Biochemist: The target is an FeS cluster biogenesis domain-containing protein from Streptomyces, and the design is an 81-residue minibinder.

Target sequence: MTETLPADVALVLEAVLRKDDPVHLALRRQVPHIRVQGRCTCGCGTAYFDLDTHAVEPAPSGPGTVVAAEVLIFTEDGECPGEVLVFAQGGYLSSLEVCTWSDGTEVTLATAVRSLRPGCQPSCQVEASD

Starting design: NNHEKREIASIVMNNIRRMVAMKGGKLSHNAILKRVIRLARRFSESDAEKLEEKFKEHGEELSKMSVEEVIKKAISLFLQV

Folding the sequences together gives this model.
Amino acid sequence: MTETLPADVALVLEAVLRKDDPVHLALRRQVPHIRVQGRCTCGCGTAYFDLDTHAVEPAPSGPGTVVAAEVLIFTEDGECPGEVLVFAQGGYLSSLEVCTWSDGTEVTLATAVRSLRPGCQPSCQVEASD
Amino acid sequence: NNHEKREIASIVMNNIRRMVAMKGGKLSHNAILKRVIRLARRFSESDAEKLEEKFKEHGEELSKMSVEEVIKKAISLFLQV
Repeated sequence: MTETLPADVALVLEAVLRKDDPVHLALRRQVPHIRVQGRCTCGCGTAYFDLDTHAVEPAPSGPGTVVAAEVLIFTEDGECPGEVLVFAQGGYLSSLEVCTWSDGTEVTLATAVRSLRPGCQPSCQVEASD
Repeated sequence: NNHEKREIASIVMNNIRRMVAMKGGKLSHNAILKRVIRLARRFSESDAEKLEEKFKEHGEELSKMSVEEVIKKAISLFLQV
């Protein structure tokens, strides 16, 4: 083990890869083996992964690219300014991507960390906003 | 390479369509175009820059399109870079 994942990446992956299905189980086993190969230049925190495919088994998600996990980020007002996507390619973790869908509010991986940590204030209180 | 671009483009197109549906059809053209720029940037900063130029070149045409037409056009332009 030569390098530890950045905390923001590790926390979000742990939070979103939570299903007890065979795909998430396999992908969780891959997490200790991945390295961040690069980040998006826009500052959103999107991370691209690399890993030694000989070190760990692929998930049974097929030979192509899939969205292995998708988590919507909500404000307290119930708006969804963005989301986080985990991609797998050929059964191996390939990226953690952050998407902003609002014109006025930028969502970053830091936003996701705050929204997904225990004790964070999810926007579960319904607020009629317009 | 081109196979990977087409595969991911299909995934992103569906991602955008799901978000449009969730927001009741109220997803701005700018949000859609930025999403497709992020798709291009996954491959290289050069691809993202080329796509931004294509979006500017087609700006007047895009401004007249429906949301679905913008999605299709943006993905089509991505596949050309």

How does the binder sit?

Structural biologist: The complexes are modeled, so every structure and binding outcome here is a prediction rather than a measurement. Binder helix 1 crosses the target's strands, from T65 and F87 to the acidic E70 and E83. Helix 2 runs from target D103 toward E97 and the loop carrying C40. Binder I16, M19, L27, A31 and R35 gather around target W101. This design is our first reference, and any mutant that does better takes its place.

Biochemist: What happens with I16F in helix 1 and R35W in helix 2?

Structural biologist: Predicted binding is greatly reduced. Both original side chains lie against target W101, and the mutant has no reliable placement. Added rings may crowd that tryptophan, though the effects of the replacements cannot be separated.

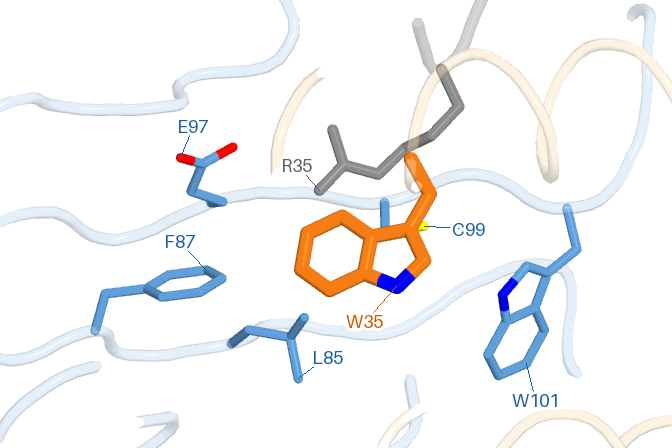
Binder R35W with target E97, C99 and W101, showing the old side chain in gray, the new in orange and target residues in blue. The close-ups each come from a single predicted structure, whose polar contacts are dashed; some don't hold up in repeat predictions, and the text doesn't count them.

Biochemist: And L27Y, in the loop between those helices, with R41T in helix 2?

Structural biologist: This pair is predicted to impair binding severely. Binder L27 touches target W101 and binder R41 touches target C40, but the mutant's position is too uncertain to describe new contacts. Either replacement could be responsible.

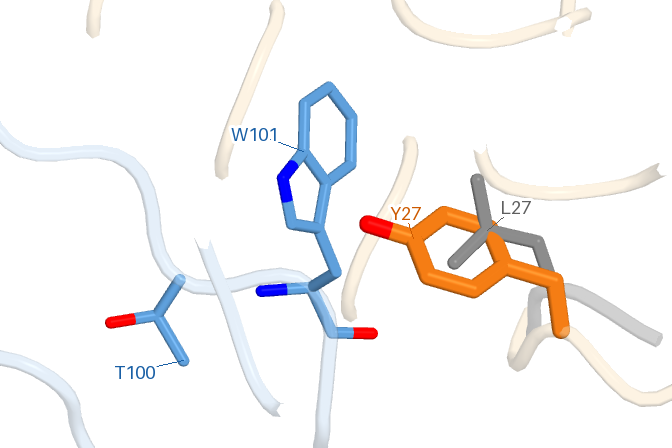
Binder L27Y beside target T100 and W101.

Biochemist: What about I8M in helix 1?

Structural biologist: It is predicted to improve binding greatly. Isoleucine only grazes target T65, whereas methionine rests against T65 and F87. Its longer, flexible chain probably reaches nonpolar surface that isoleucine misses. Binder M19 also gains contact with target C80. This mutant becomes the reference.

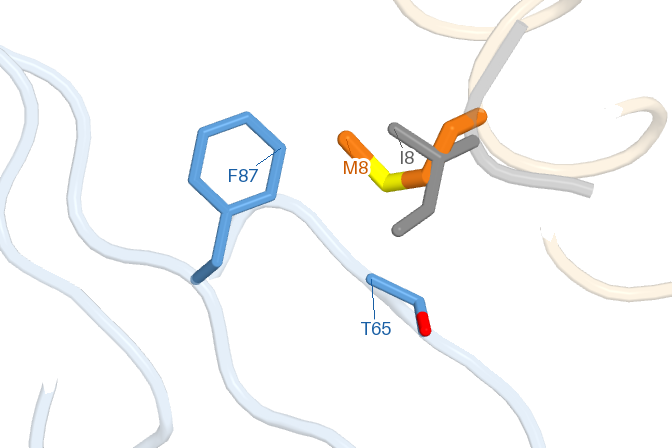
Binder I8M with target T65 and F87.

Biochemist: How does R41L fare?

Structural biologist: Predicted binding is reduced, so arginine stays. In this reference it only brushes target C40, T41 and C42, and leucine likewise skims C40 and T41. Such faint contacts do not explain the loss.

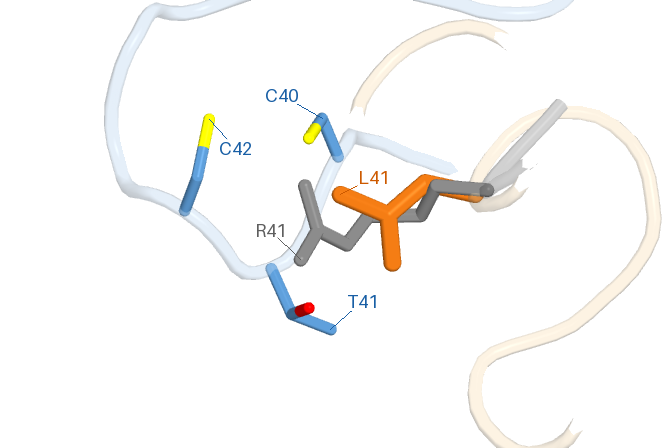
Binder R41L near target C40, T41 and C42.

Biochemist: What does M19R do in helix 1?

Structural biologist: Predicted binding is improved. Methionine lies against target C80 and W101. Arginine keeps the W101 contact, reaches target L72 and forms salt bridges with E70 and E83. It seems to suit a site where nonpolar surface borders acids, offering a hydrocarbon stem and a positive tip. M19R joins the reference.

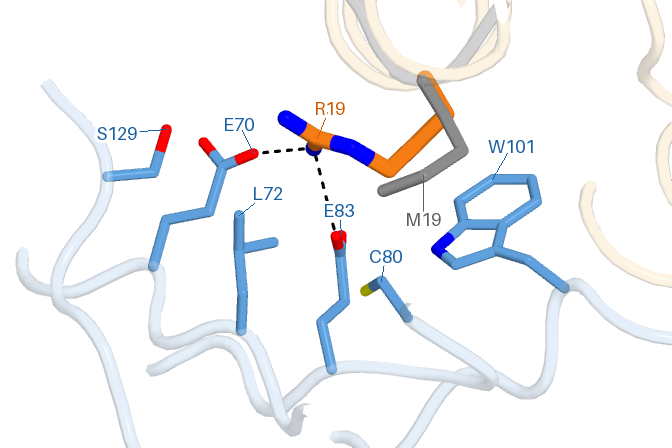
Binder M19R among target E70, L72, C80, E83 and W101.

Biochemist: And A31V with R38H, both in helix 2?

Structural biologist: Together they are predicted to improve binding. Alanine touches target W101, while valine also covers S102 and D103. Histidine trades arginine's hydrogen bond to the target V98 backbone for one to T46, and nestles against T46 and E97. Binder I11 and K23 gain contact with target F87 and W101, respectively. A closer fit at either replaced position could account for the gain, and both are carried forward.

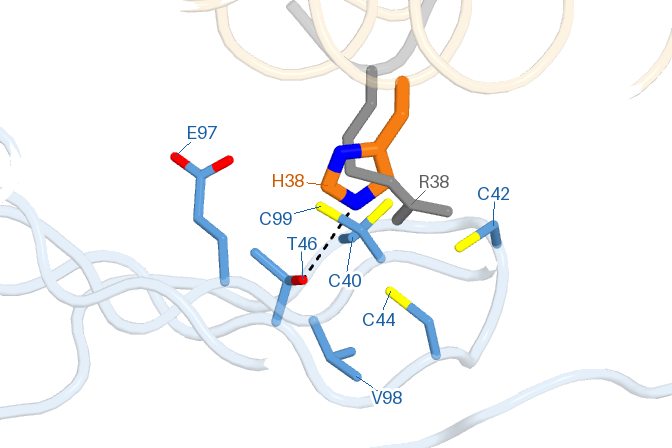
Binder R38H with target T46, E97 and V98.

Biochemist: What about V31H with R42H, along the same helix?

Structural biologist: Predicted binding falls sharply. Binder H31 adds hydrogen bonds to target T100 and D103, but binder N15 and I16 lose target W101, and binder S28 loses target D103. Meanwhile, the shorter binder H42 gives up arginine's hydrogen bond to target S95 and salt bridge with E97. Either disturbance may outweigh the new bonds.

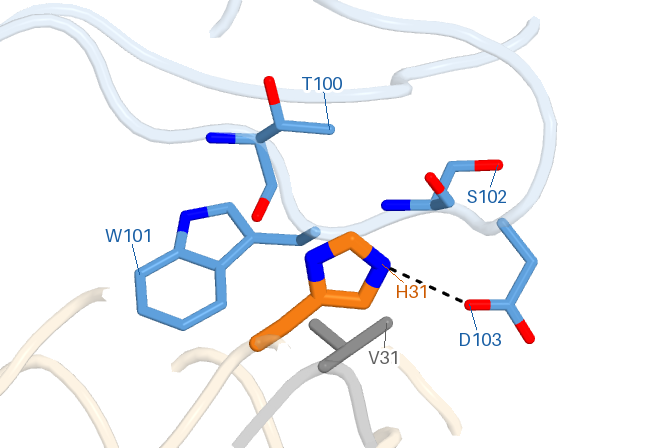
Binder V31H beside target T100, W101, S102 and D103.

Biochemist: How does K23F in helix 1 compare?

Structural biologist: Predicted binding is essentially unchanged. Lysine donates a hydrogen bond to the target C80 backbone and touches W101, while phenylalanine leans on both residues. Nonpolar contact may compensate for the lost bond. The reference keeps lysine.

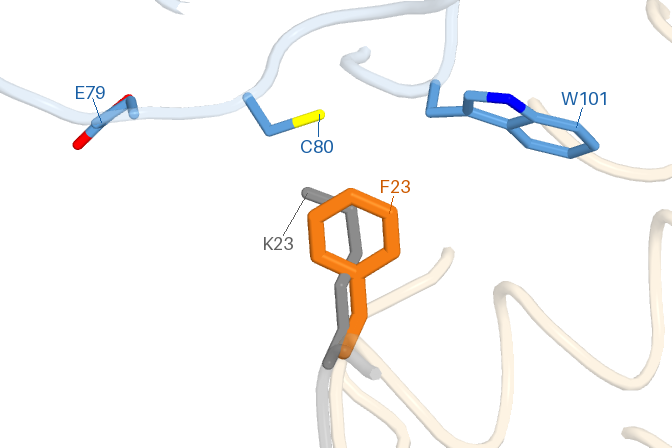
Binder K23F with target E79, C80 and W101.

Biochemist: And R41M?

Structural biologist: It makes little difference to predicted binding. Methionine retains arginine's contact with target C40 and adds T41, so a positive charge seems unnecessary here.

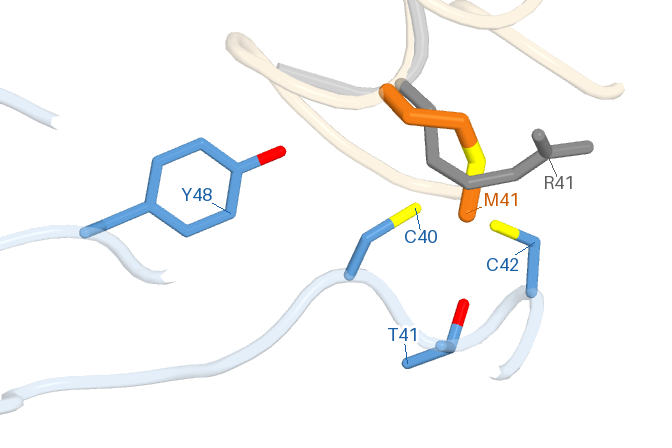
Binder R41M near target C40, T41, C42 and Y48.

Biochemist: What follows from V31R?

Structural biologist: Predicted binding stays about level. Like valine, arginine touches target W101, and it adds a hydrogen bond to the S102 backbone and salt bridges with D103 and E106. However, binder N15 loses target W101 and binder N30 loses target D103, which may cancel the benefit. Valine stays.

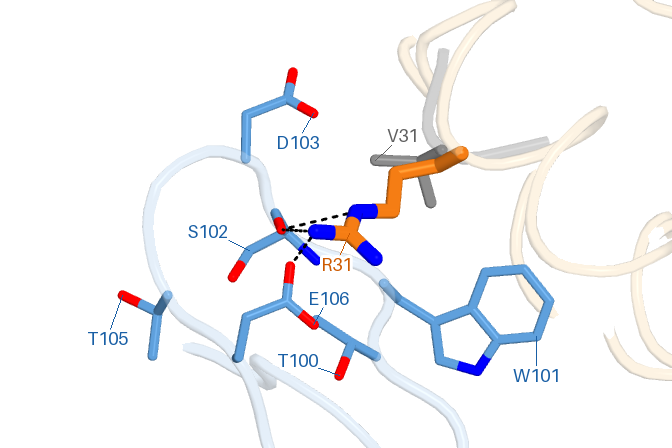
Binder V31R with target W101, S102, D103 and E106.

Biochemist: What about S28N in the binder's loop?

Structural biologist: No real change in binding is predicted. Either small polar side chain hydrogen-bonds to target D103, although binder N30 loses its own bond there in the mutant. The reference retains serine.

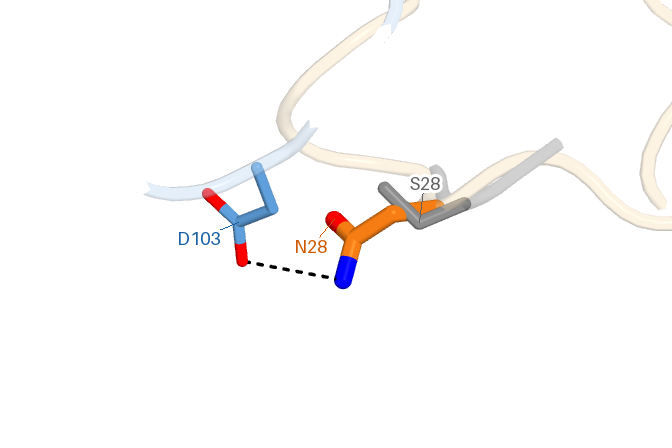
Binder S28N beside target D103.

Biochemist: And S28N combined with R35M?

Structural biologist: That combination is predicted to impair binding greatly. The reference's contacts, binder S28 with target D103 and binder R35 with target C99 and W101, give way to an uncertain arrangement. Since S28N alone is tolerated, R35M is the likelier cause. Methionine may be unable to match the way arginine's flat, charged end meets a tryptophan.

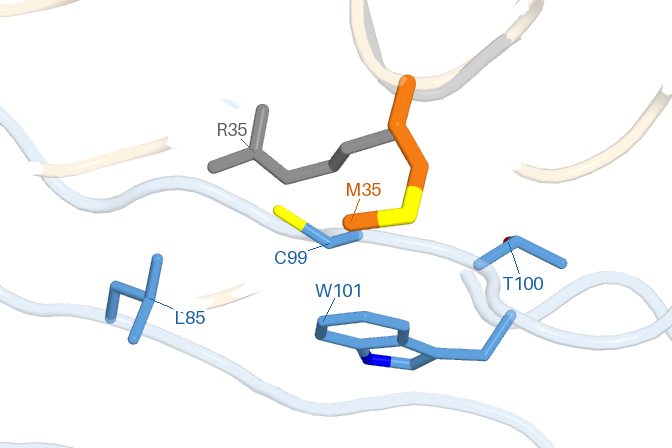
Binder R35M with target L85, C99 and W101.

Biochemist: How about N15Y in helix 1 with L27W?

Structural biologist: Predicted binding is much reduced. Asparagine hydrogen-bonds to target E70 and E83, whereas tyrosine bonds to E83 and W101. Tryptophan keeps leucine's contact with target W101 and adds C99. Yet binder I11, I16 and R19 lose target F87, W101 and L72, respectively, suggesting that the extra bulk displaces neighbors.

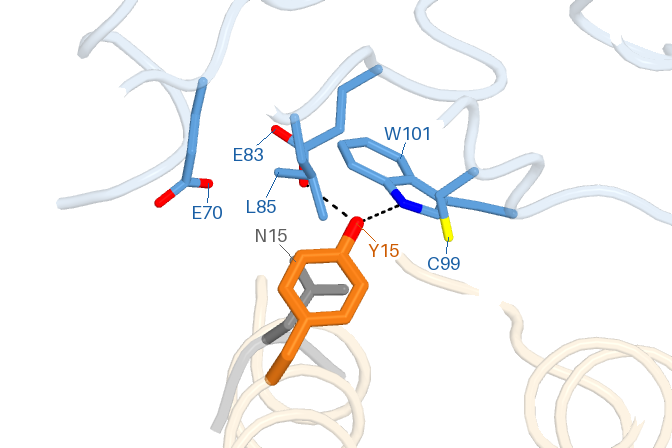
Binder N15Y among target E70, E83, L85, C99 and W101.

Biochemist: What happens with V31H and H38R?

Structural biologist: A large loss of binding is predicted. Binder R38 returns to the target V98 backbone, giving up T46 and E97. Binder H31 again bonds to target T100 and D103, and again binder N15, I16 and S28 lose contacts present with valine. That recurrence suggests a ring at position 31 disturbs the fit, though histidine is never the sole replacement.

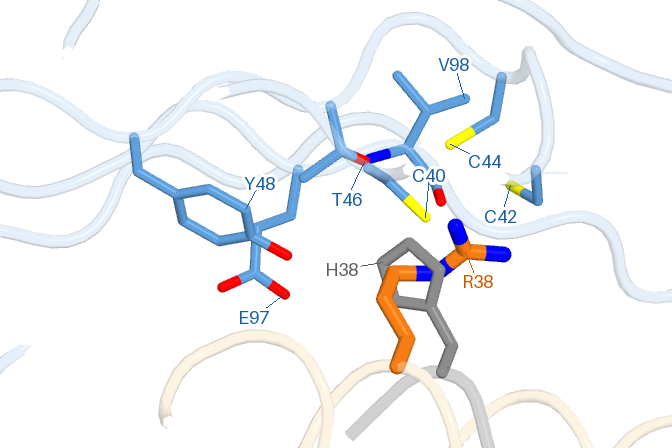
Binder H38R with target T46, E97 and V98.

Biochemist: And I16W with V31W?

Structural biologist: They are predicted to impair binding heavily. Isoleucine and valine both adjoin target W101, and with tryptophans there no dependable binding arrangement emerges. Crowding is plausible, but there are no new contacts to confirm it.

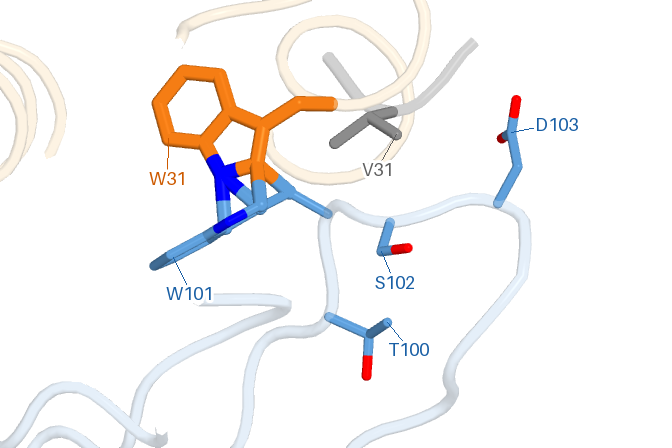
Binder V31W beside target T100, W101, S102 and D103.

Biochemist: What about E4S, early in helix 1, with N15Y?

Structural biologist: Predicted binding is roughly unchanged, so neither is kept. Glutamate hardly reaches target Q89, and serine has no lasting partner. Tyrosine exchanges asparagine's hydrogen bonds for contact with target V67, E70 and L85, while binder R18 loses its salt bridge. Tyrosine can thus be accommodated, which casts suspicion on L27W in the earlier pairing.

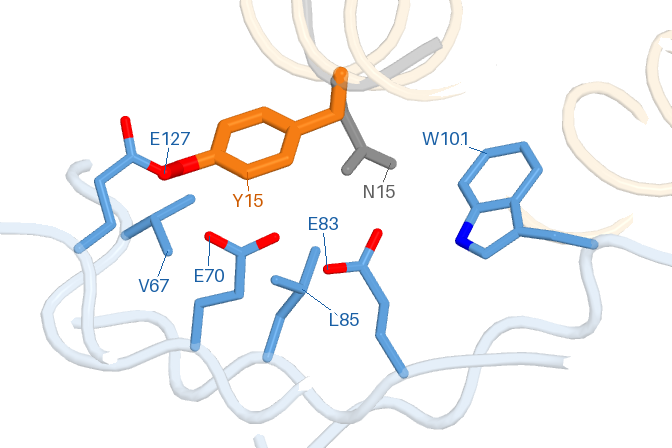
Binder N15Y with target V67, E70, E83 and L85.

Biochemist: Does M22L in helix 1 change anything?

Structural biologist: Predicted binding holds about steady. Both side chains rest on target C80, apparently supplying similar nonpolar contact. Methionine remains.

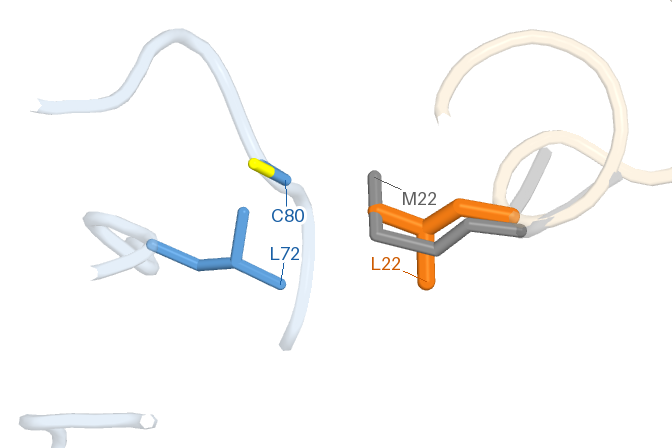
Binder M22L near target L72 and C80.

Biochemist: And R41K?

Structural biologist: Predicted binding is about the same, and arginine stays. Lysine preserves the target C40 contact and hydrogen-bonds to T41. With methionine also tolerated and leucine disfavored, this position may prefer a long, flexible chain.

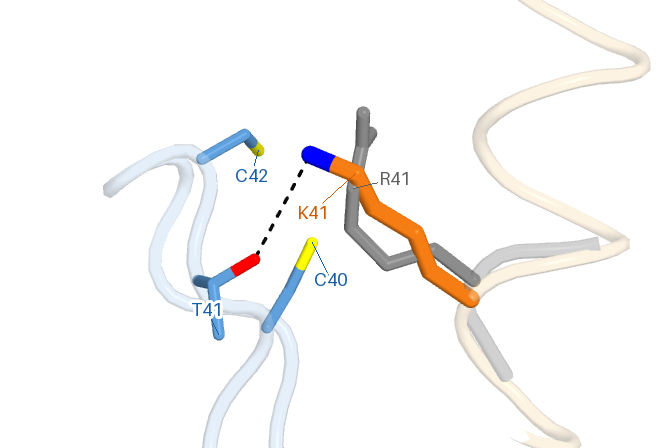
Binder R41K with target C40, T41 and C42.

Biochemist: What do E7L and R18Y do in helix 1?

Structural biologist: Predicted binding drops steeply. Leucine still touches target T65 but cannot reproduce glutamate's hydrogen bonds to its side chain and backbone. Tyrosine loses arginine's salt bridge with target E70 and finds no stable partner, and binder N15 also loses its bond to E70. These polar losses probably matter, though their shares are unknown.

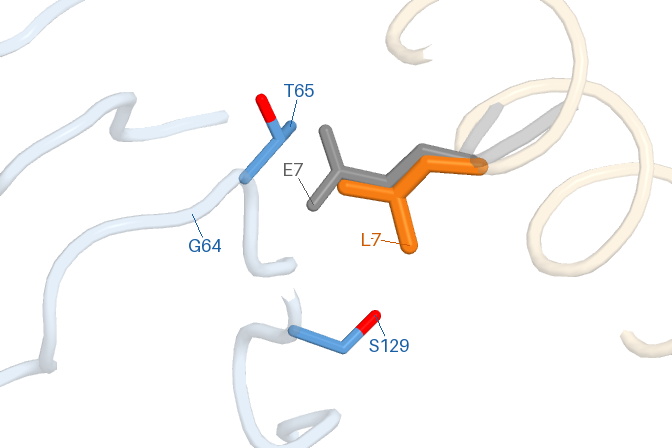
Binder E7L beside target G64 and T65.

Biochemist: Which design ranks highest overall?

Structural biologist: The reference carrying I8M, M19R, A31V and R38H. Its predicted binding is greatly improved over the start, and its interface is modeled with confidence.

Final design: NNHEKREMASIVMNNIRRRVAMKGGKLSHNVILKRVIHLARRFSESDAEKLEEKFKEHGEELSKMSVEEVIKKAISLFLQV

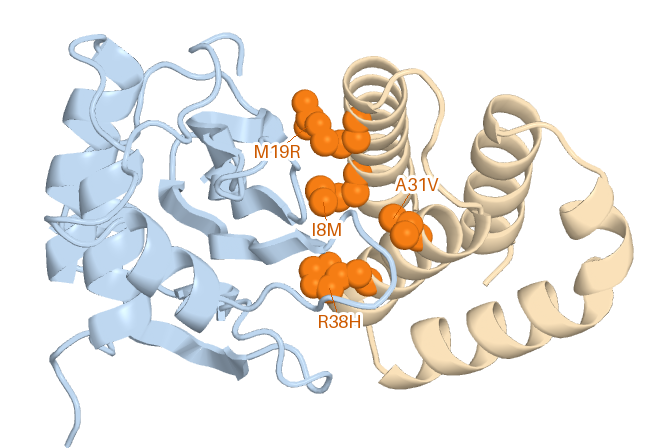
The whole final complex, with the target pale blue, the binder pale orange and side chains that differ from the start as orange spheres.

Biochemist: What does this target want from a binder?

Structural biologist: The predictions favor a snug surround for target W101, built from binder I16, L27, V31 and R35. They favor methionine at binder position 8 to reach target F87, and arginine at 19 to bridge target E70 and E83. Histidine at binder position 38, facing target T46, is favored together with valine at 31. Binder E7, R18 and R42 appear worth keeping as polar partners for target T65, E70 and E97, although that evidence comes from paired replacements.

Binder positions 22, 23 and 28 allow some variation, and 41 accepts arginine, lysine or methionine. The predictions argue against leucine at 41 and against giving up arginine at 35. They also discourage aromatic rings at 16, 27, 31 and 35: each appears only alongside another replacement, but every such mutant has far weaker predicted binding.